# Side-chain replacements in an antibody Fv against a DUF7660 domain-containing protein

The target is a DUF7660 domain-containing protein: MNSLNDTTWVRTRADLVAYVQQLSQEALNPANGWENRSLDRYLEALGAWTDDMDGWFLNRGERAPEQPDWSLIADMLRAACFYE

Our starting Fv, with VH and VL each numbered sequentially: VH: EVQLVESGGGLVQPGGSLRLSCAASGFTFSDYRMNWVRQAPGKGLEWVGEIKTKSNGYTTHYAESVKGRFTISRDDSKNSLYLQMNSLKTEDTAVYYCARLLIGSGPNYRLSRSFDPWGQGTTVTVSS VL: DIVMTQTPLSLSVTPGQPASISCKSSQSFNSPDSLSYINWVLQKPGQSPQRLIYELSKRASGVPDRFSGSGSGTDFTLKISRVEAEDVGVYYCMQTLKGYTFGQGTKLEIK

Structure prediction before any mutation:
């Protein structure tokens, strides 16, 4: 129903659980296009993107929040699939 | 126009201290990470350190050559970046530039980093 | 630390001729994401540095299309298809992936 590339629907804790379940299913697909396919690379990317995300928000005309909402957590988890 | 202007350079003896300033205009200073870069006479560019934004906790990082002696700070209400230099050595003689970090984005959450703009520089001479 | 090594350190070029500057990194940049951290910076005589190329191959605003950047792995190249008098200065490659490291610089002169 909801795309993994659009995290704007992720507004509640239950939404994040649904998002992560979909992400987990995508991880099983060997043709998923992920750059980060091992746990160590994924966690490194998660940390690195979270550190740099102020630029991502700024490019969207926004300011990086001091406190994450559920949608931002989904963004972090999605970015970790590809970010280096 | 986006502009950075450094000041506070001068002549100082080894072991001395100096405080550099960088005045920013033409952009929302508080949104951007800032850096100091130096250039010794007749030499290339050397990164000195960075300071991040309020949402990053104003975290700083330094080149090993200045760690423990230099402190970067910022005052977002004054659109100003600072470099406090202590225990100066002759090797610290350089033109000091401030630079704004641009973080670009592309598809799949990809990011990039580049410096734009650079200031005009301020000269620090450490000599007995 | 990632070391960036430029060759040549000095170039003398007849106006209208091409120029090529090489930059080698001590660490490989094999993914599309890591290549976005390769930059070129120009310092014209008596001026402060200015952004020239970012994200490996993107020209900064106002940079003529005779400048191009390319590369992969450890090998990166800045090319000027036809050198003009205004191109004199020192060219630095720069990586921003892990910290911030500049090459030694390549001085371009007109002859």
């Amino acid at each position: 129903m909801n795309s993994l590339n659009d995290t704007t629907w992720v507004r509640t804790r239950a939404d994040l659980v649904a998002y992560v379940q979909q992400l987990s299913q995508e991880a099983l697909n060997p043709a998923n296009g992920w750059e980060n396919r091992s746990l160590d690379r994924y966690l490194e990317a998660l940390g690195a993107w979270t550190d740099d995300m102020d630029g991502w928000f700024l490019n969207r005309g926004e300011r990086a929040p001091e406190q994450p909402d559920w949608s931002l957590i989904a963004d972090m988890l999605r970015a970790a699939c590809f970010y280096e | 126009e986006v502009q950075l202007v450094e000041s506070g350079g001068g002549l100082v003896q080894p072991g001395g201290s100096l405080r550099l300033s960088c005045a920013a205009s033409g952009f929302t200073f508080s949104d951007y990470r800032m850096n100091w870069v130096r250039q010794a006479p007749g030499k290339g560019l050397e990164w000195v350190g960075e300071i991040k934004t309020k949402s990053n906790g104003y975290t700083t990082h330094y080149a090993e050559s200045v760690k423990g002696r230099f402190t970067i700070s910022r005052d977002d209400s004054k659109n100003s970046l600072y470099l406090q230099m202590n225990s100066l050595k002759t090797e610290d003689t350089a033109v000091y530039y401030c630079a704004r970090l641009l973080i670009g984005s592309g598809p799949n959450y990809r990011l990039s980093r580049s410096f734009d703009p650079w200031g005009q520089g301020t000269t620090v001479t450490v000599s007995s | 630390d990632i070391v960036m090594t430029q060759t040549p350190l000095s170039l003398s070029v007849t106006p209208g001729q091409p120029a090529s500057i090489s930059c080698k990194s001590s660490q490989s940049f094999n993914s599309p994401d890591s290549l976005s951290y390769i930059n070129w910076v120009l310092q014209k005589p008596g001026q402060s540095p200015q952004r020239l190329i970012y994200e490996l191959s993107k020209r900064a605003s106002g940079v003529p299309d005779r400048f191009s950047g390319s590369g992969s792995g450890t090998d990166f190249t800045l090319k000027i298809s036809r050198v003009e008098a205004e191109d004199v200065g020192v060219y630095y490659c720069m990586q921003t992936l892990k910290g911030y490291t500049f090459g030694q610089g390549t001085k371009l002169e007109i002859k």

Every structure and binding effect here is computed rather than measured.

1. Carrying VL Y37Q, the binder is predicted to attach more firmly. This CDR-L1 tyrosine hydrogen-bonds to target Y83, whereas glutamine makes no steady target contact. Nearby, VL S31 gains packing against target E35, so the smaller side chain may let the loop settle better. We keep it, and this variant becomes the running best.

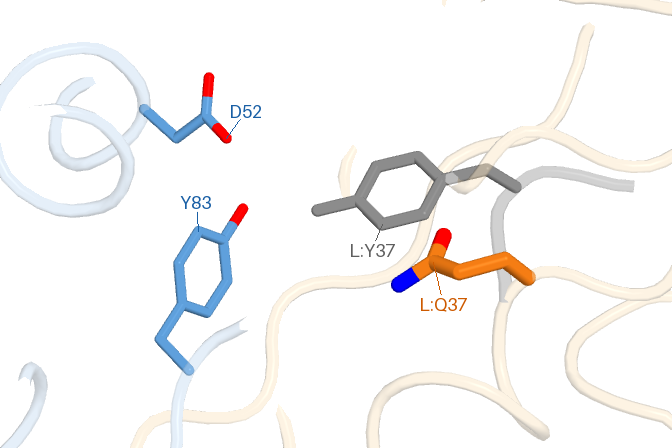
VL Y37Q near target D52 and Y83, with the old side chain gray, the new one orange and target residues blue. Dashes in these pictures mark polar contacts in a single prediction; the description keeps to bonds found in a majority of the models.

2. After VH G104S, we expect a gain in affinity over the running best. Glycine and serine both only graze target N59 from CDR-H3, so the contacts don't explain it. Perhaps serine restrains a flexible loop. We carry it forward too.

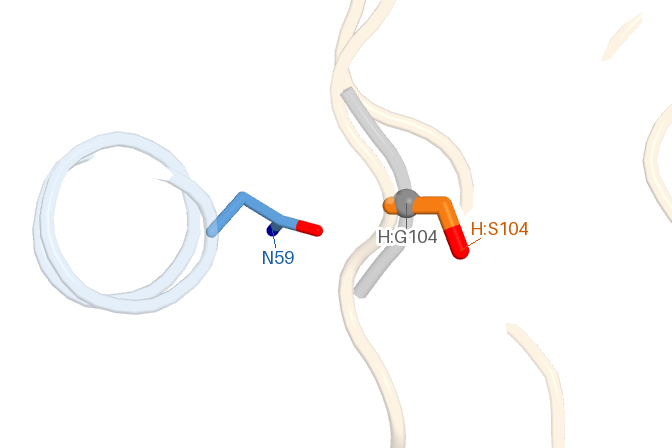
VH G104S beside target N59.

3. Modelling VH N56Y suggests poorer binding. In CDR-H2, asparagine hydrogen-bonds to the backbone of target D51. Tyrosine keeps that bond, packs against target D51 and D54, and hydrogen-bonds to the latter. Accommodating the ring may cost more than these contacts return, and asparagine stays.

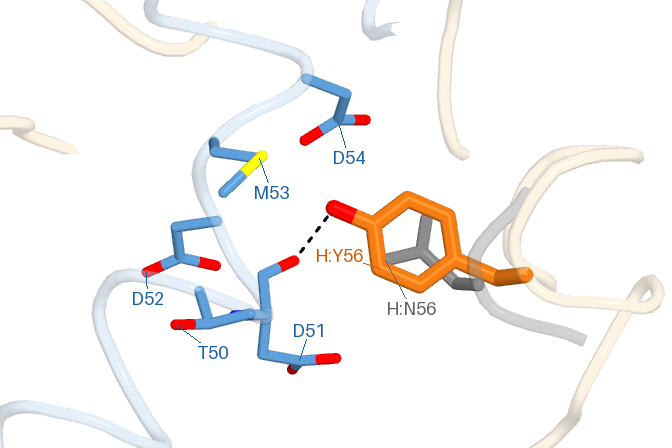
VH N56Y beside target residues T50 through D54.

4. When VH S104D is introduced, the predicted complex is about as tight as before. Aspartate, like serine, hardly reaches target N59, although neighbouring VH S105 gains a backbone hydrogen bond to that residue. The charge appears to be tolerated without helping, so we keep serine.

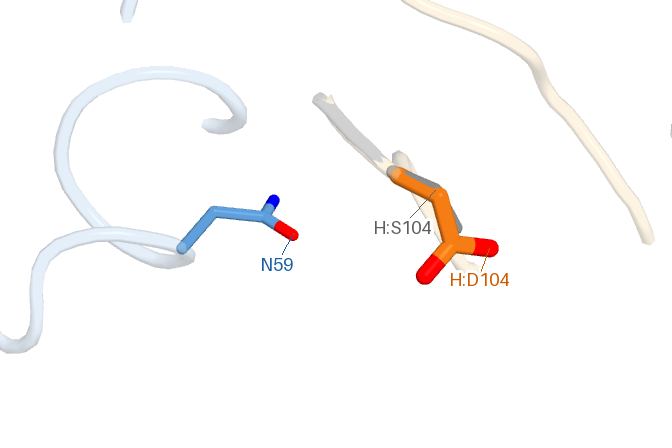
VH S104D beside target N59.

5. VH N56H likely makes a looser binder than the running best. Histidine preserves the bond to the target D51 backbone, adds one to its side chain and rests against target D54. Elsewhere, VH N108 loses its hydrogen bond to target N5. Again a ring adds local contacts yet seems to fit less well than asparagine.

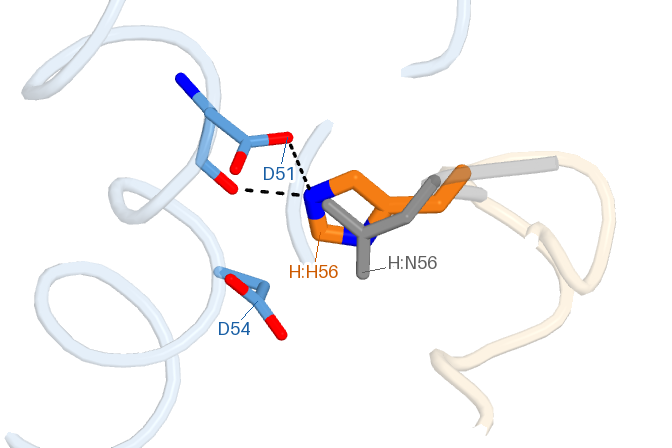
VH N56H with target D51 and D54.

6. With VH I103Q, computed target engagement is comparable to the running best. Both residues lie against target G55 and bond through their backbone to target N59. Glutamine adds hydrogen bonds to the target backbone at D52 and G55, while elsewhere in CDR-H3 contacts shift, with VH L111 trading target W49 for G55. The new bonds may only repay the cost of taking an amide out of water. Isoleucine stays.

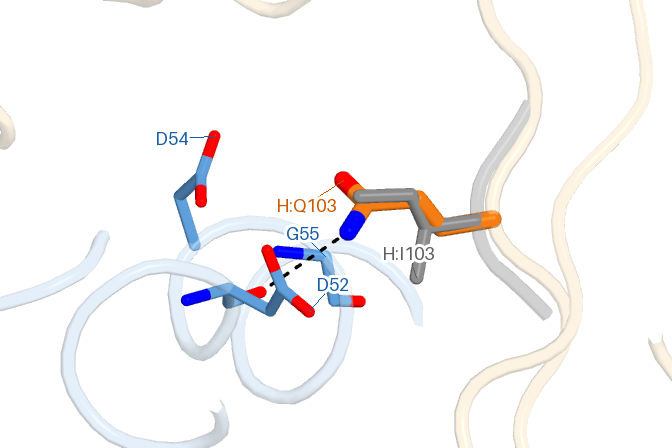
VH I103Q with target D52, D54 and G55.

7. Carrying VH N56E, the binder is predicted to attach far less firmly. The hydrogen bond to the target D51 backbone disappears, and a negative charge now sits near target D51 and D54. VH R33 also loses its salt bridge to target D54. Repulsion plausibly compounds the cost of a longer side chain.

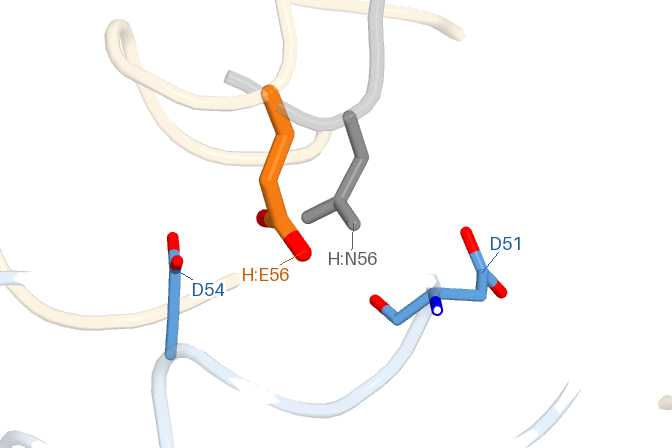
VH N56E with target D51 and D54.

8. After VH L111V, we expect a loss in affinity. This CDR-H3 leucine nestles against target W49, D52, W56 and Y83, a largely aromatic surface. Valine, a carbon shorter, no longer reaches W49, and CDR-L1 loses packing against target E35 and Y83. Leucine's shape probably fills this space better, and we retain it.

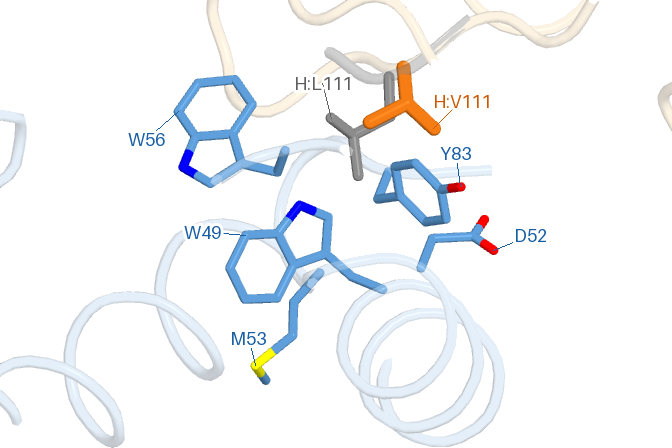
VH L111V among target W49, D52, M53, W56 and Y83.

9. Modelling VH I103L suggests essentially unchanged binding. Leucine preserves both the packing against target G55 and the backbone hydrogen bond to target N59, so branching seems unimportant here, and we stay with isoleucine. Notice that VH L111 loses touch with target W49 here too, so that loss alone probably doesn't explain the valine result.

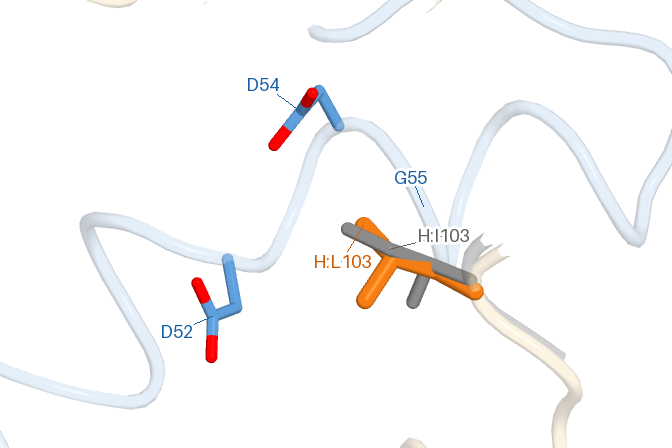
VH I103L with target D52, D54 and G55.

10. When VH R113K is introduced, the predicted complex is tighter. Lysine keeps the salt bridge from CDR-H3 to target D52 but gives up arginine's hydrogen bond to target Y83. Meanwhile, VH Y109 gains packing against target N5. A more compact charged group may serve the aspartate while leaving its neighbours room to settle. Lysine joins the running best.

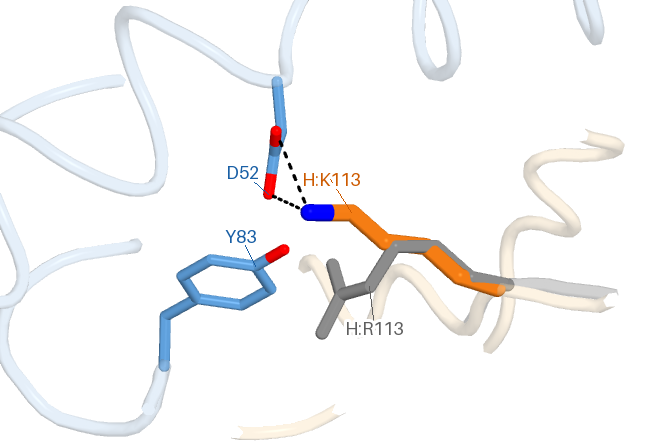
VH R113K with target D52 and Y83.

11. VH S105F likely makes a far looser binder. Serine in this CDR-H3 position rests against target N59. With phenylalanine, no reliable bound arrangement emerges, so we have no new contacts to inspect. Crowding by the ring is a reasonable guess.

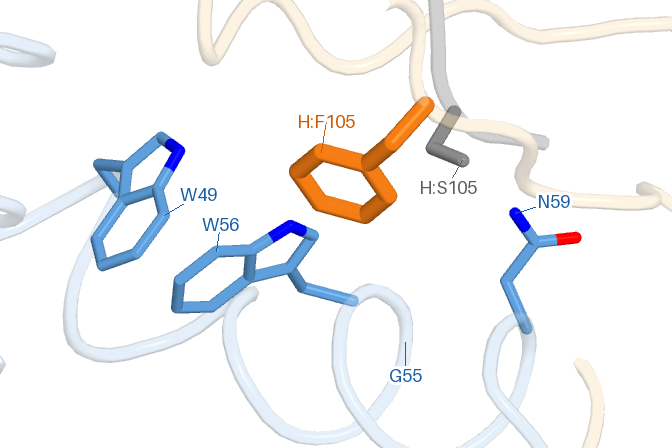
VH S105F with target W49, G55, W56 and N59.

12. With VL S31R, computed engagement is comparable to the running best. This CDR-L1 serine touches target E35 and hydrogen-bonds to target E84. Arginine forms salt bridges with both and hydrogen-bonds to target N36 and the F82 backbone. However, it approaches the positive target R41, and VH loses hydrogen bonds to target D51 and N5. Gains and losses may cancel, and serine stays.

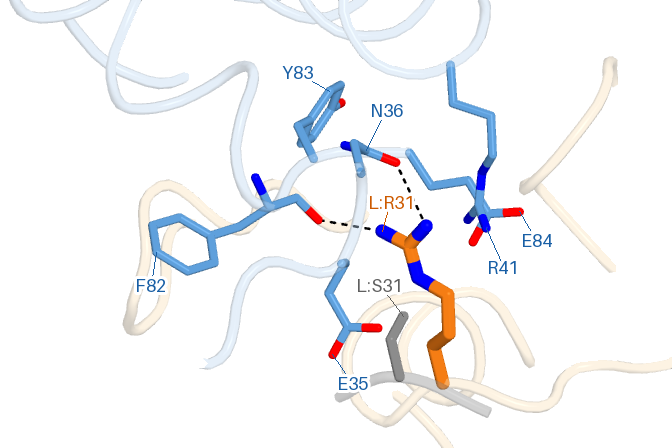
VL S31R with target E35, N36, R41, F82, Y83 and E84.

13. Carrying VH I103F, the binder is predicted to attach with about equal firmness. Phenylalanine keeps the contact with target G55 and the backbone bond to target N59, and also leans on target D52. We keep isoleucine, but the position looks permissive, perhaps because a backbone bond needs no particular side chain.

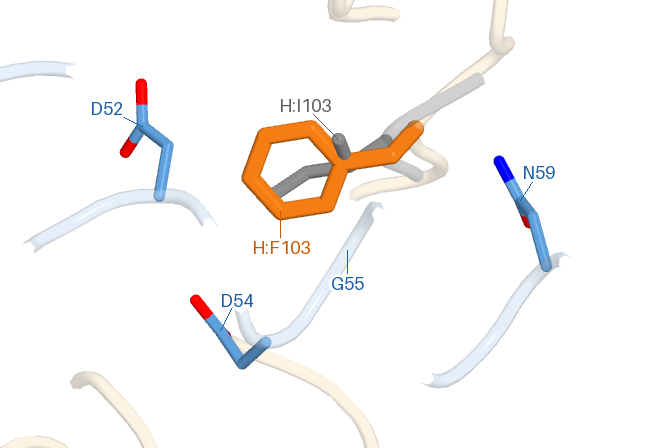
VH I103F with target D52, D54, G55 and N59.

14. After VH S105L, we expect a large loss in affinity. Leucine packs against target W56 instead of N59, while VH N108 and Y109 lose their hold on target N5. Taken with phenylalanine, this suggests that bulk here disturbs the loop, even when it finds a hydrophobic partner.

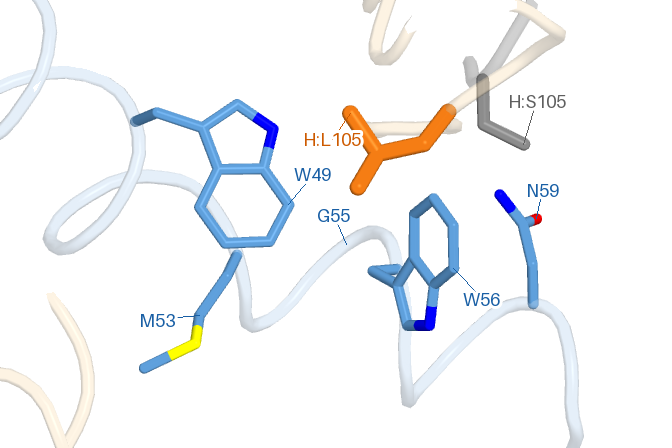
VH S105L with target W49, M53, G55, W56 and N59.

15. Modelling VH L111V again, now alongside VH K113, suggests much poorer binding. Valine once more keeps target D52, W56 and Y83 but misses W49, and both VH N108 and Y109 let go of target N5. The penalty may be larger because this running best has more contact with N5 to lose.

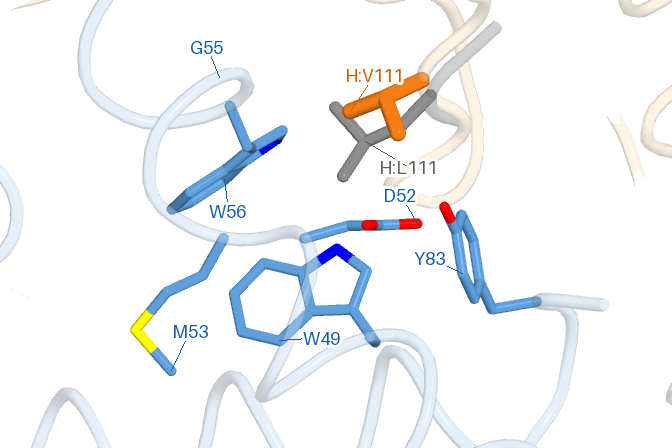
VH L111V among target W49, D52, M53, G55, W56 and Y83.

16. When VH L111Y is introduced, the predicted complex is far weaker. Tyrosine hydrogen-bonds to target D52 and Y83 but forfeits leucine's packing against target W49 and W56. VH I103 loses its backbone bond to target N59, and hydrogen bonds to target N5 go too. With a smaller and a larger residue both faring poorly, shape appears to be decisive.

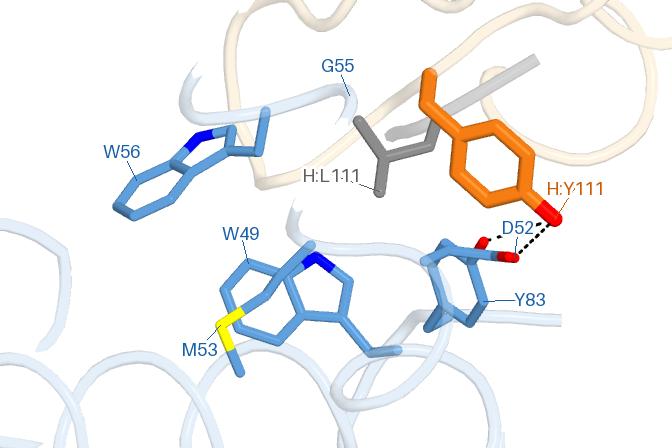
VH L111Y among target W49, D52, M53, G55, W56 and Y83.

17. VH N56R likely makes a much looser binder. In the running best, asparagine hydrogen-bonds to both the backbone and side chain of target D51. A positive charge might seem suited to this acidic patch, but arginine yields no trustworthy bound model to interpret. Every replacement tried here is larger than asparagine, which hints at a size limit.

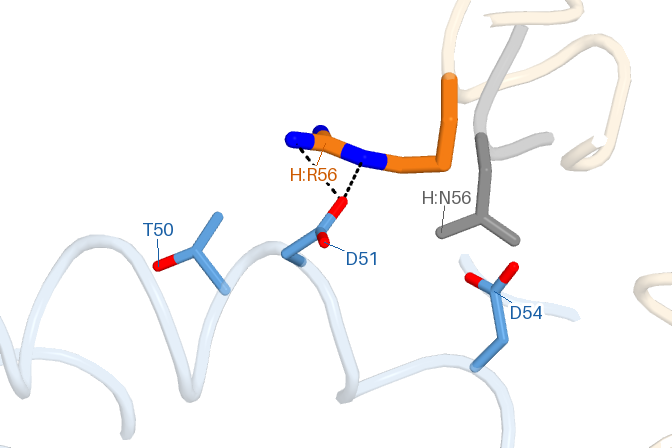
VH N56R with target T50, D51 and D54.

18. With VL L97R, computed engagement is comparable to the running best. In CDR-L3, leucine's packing against target E84 gives way to a salt bridge with the same residue. Pairing the charges may barely offset their lost contact with water, and leucine stays.

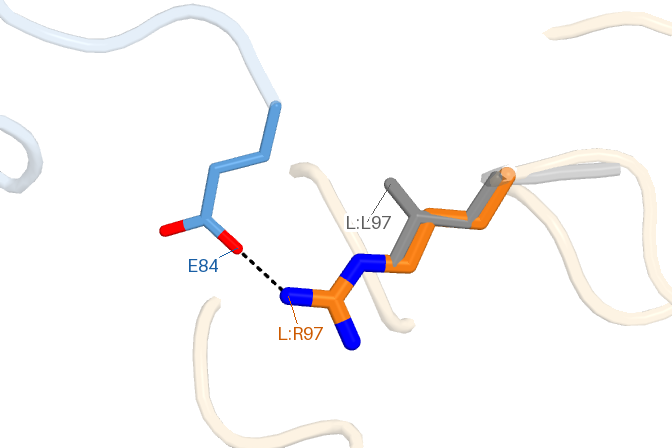
VL L97R beside target E84.

The best design overall carries VL Y37Q, VH G104S and VH R113K. It is predicted to bind far better than the start, with a confidently modelled interface.

Here is its sequence: VH: EVQLVESGGGLVQPGGSLRLSCAASGFTFSDYRMNWVRQAPGKGLEWVGEIKTKSNGYTTHYAESVKGRFTISRDDSKNSLYLQMNSLKTEDTAVYYCARLLISSGPNYRLSKSFDPWGQGTTVTVSS VL: DIVMTQTPLSLSVTPGQPASISCKSSQSFNSPDSLSQINWVLQKPGQSPQRLIYELSKRASGVPDRFSGSGSGTDFTLKISRVEAEDVGVYYCMQTLKGYTFGQGTKLEIK

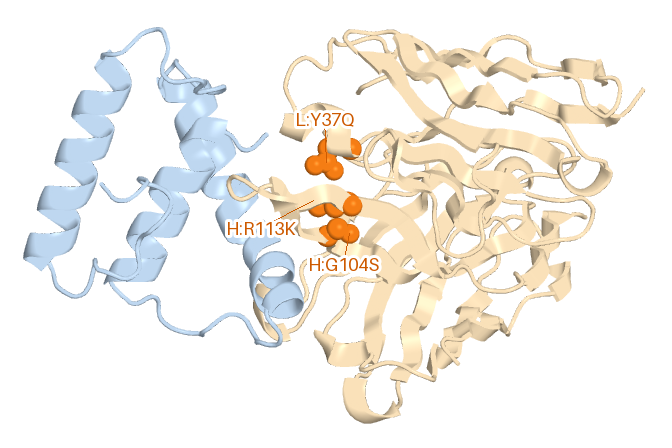
The whole final complex, with the target pale blue, the binder pale orange and side chains that differ from the start as orange spheres.

So what does this target want? The predictions favor a CDR-H3 fitted closely to its aromatic, mostly helical surface. That means leucine at VH 111 against target W49, W56 and Y83. In the model, VH Y109 also spans target N5, W49, W56, D75, R78 and A79, though no variant tests it.

Around that core, positive side chains meet the target's acids: VH R33 pairs with D52 and D54, VH K52 with D51, and VH K113 with D52. Only the last is varied, with lysine favored over arginine. VH D31 supplies the opposite charge for target R63.

The predictions also favor compact polar residues: asparagine at VH 56, serine at VH 105, serine or aspartate over glycine at VH 104, and glutamine over tyrosine at VL 37. VH 103 accepts varied side chains, while arginine at VL 31 or 97 brings no clear gain. They argue against bulk at VH 56 or 105, negative charge at VH 56, and valine or tyrosine at VH 111, even where such replacements add local contacts.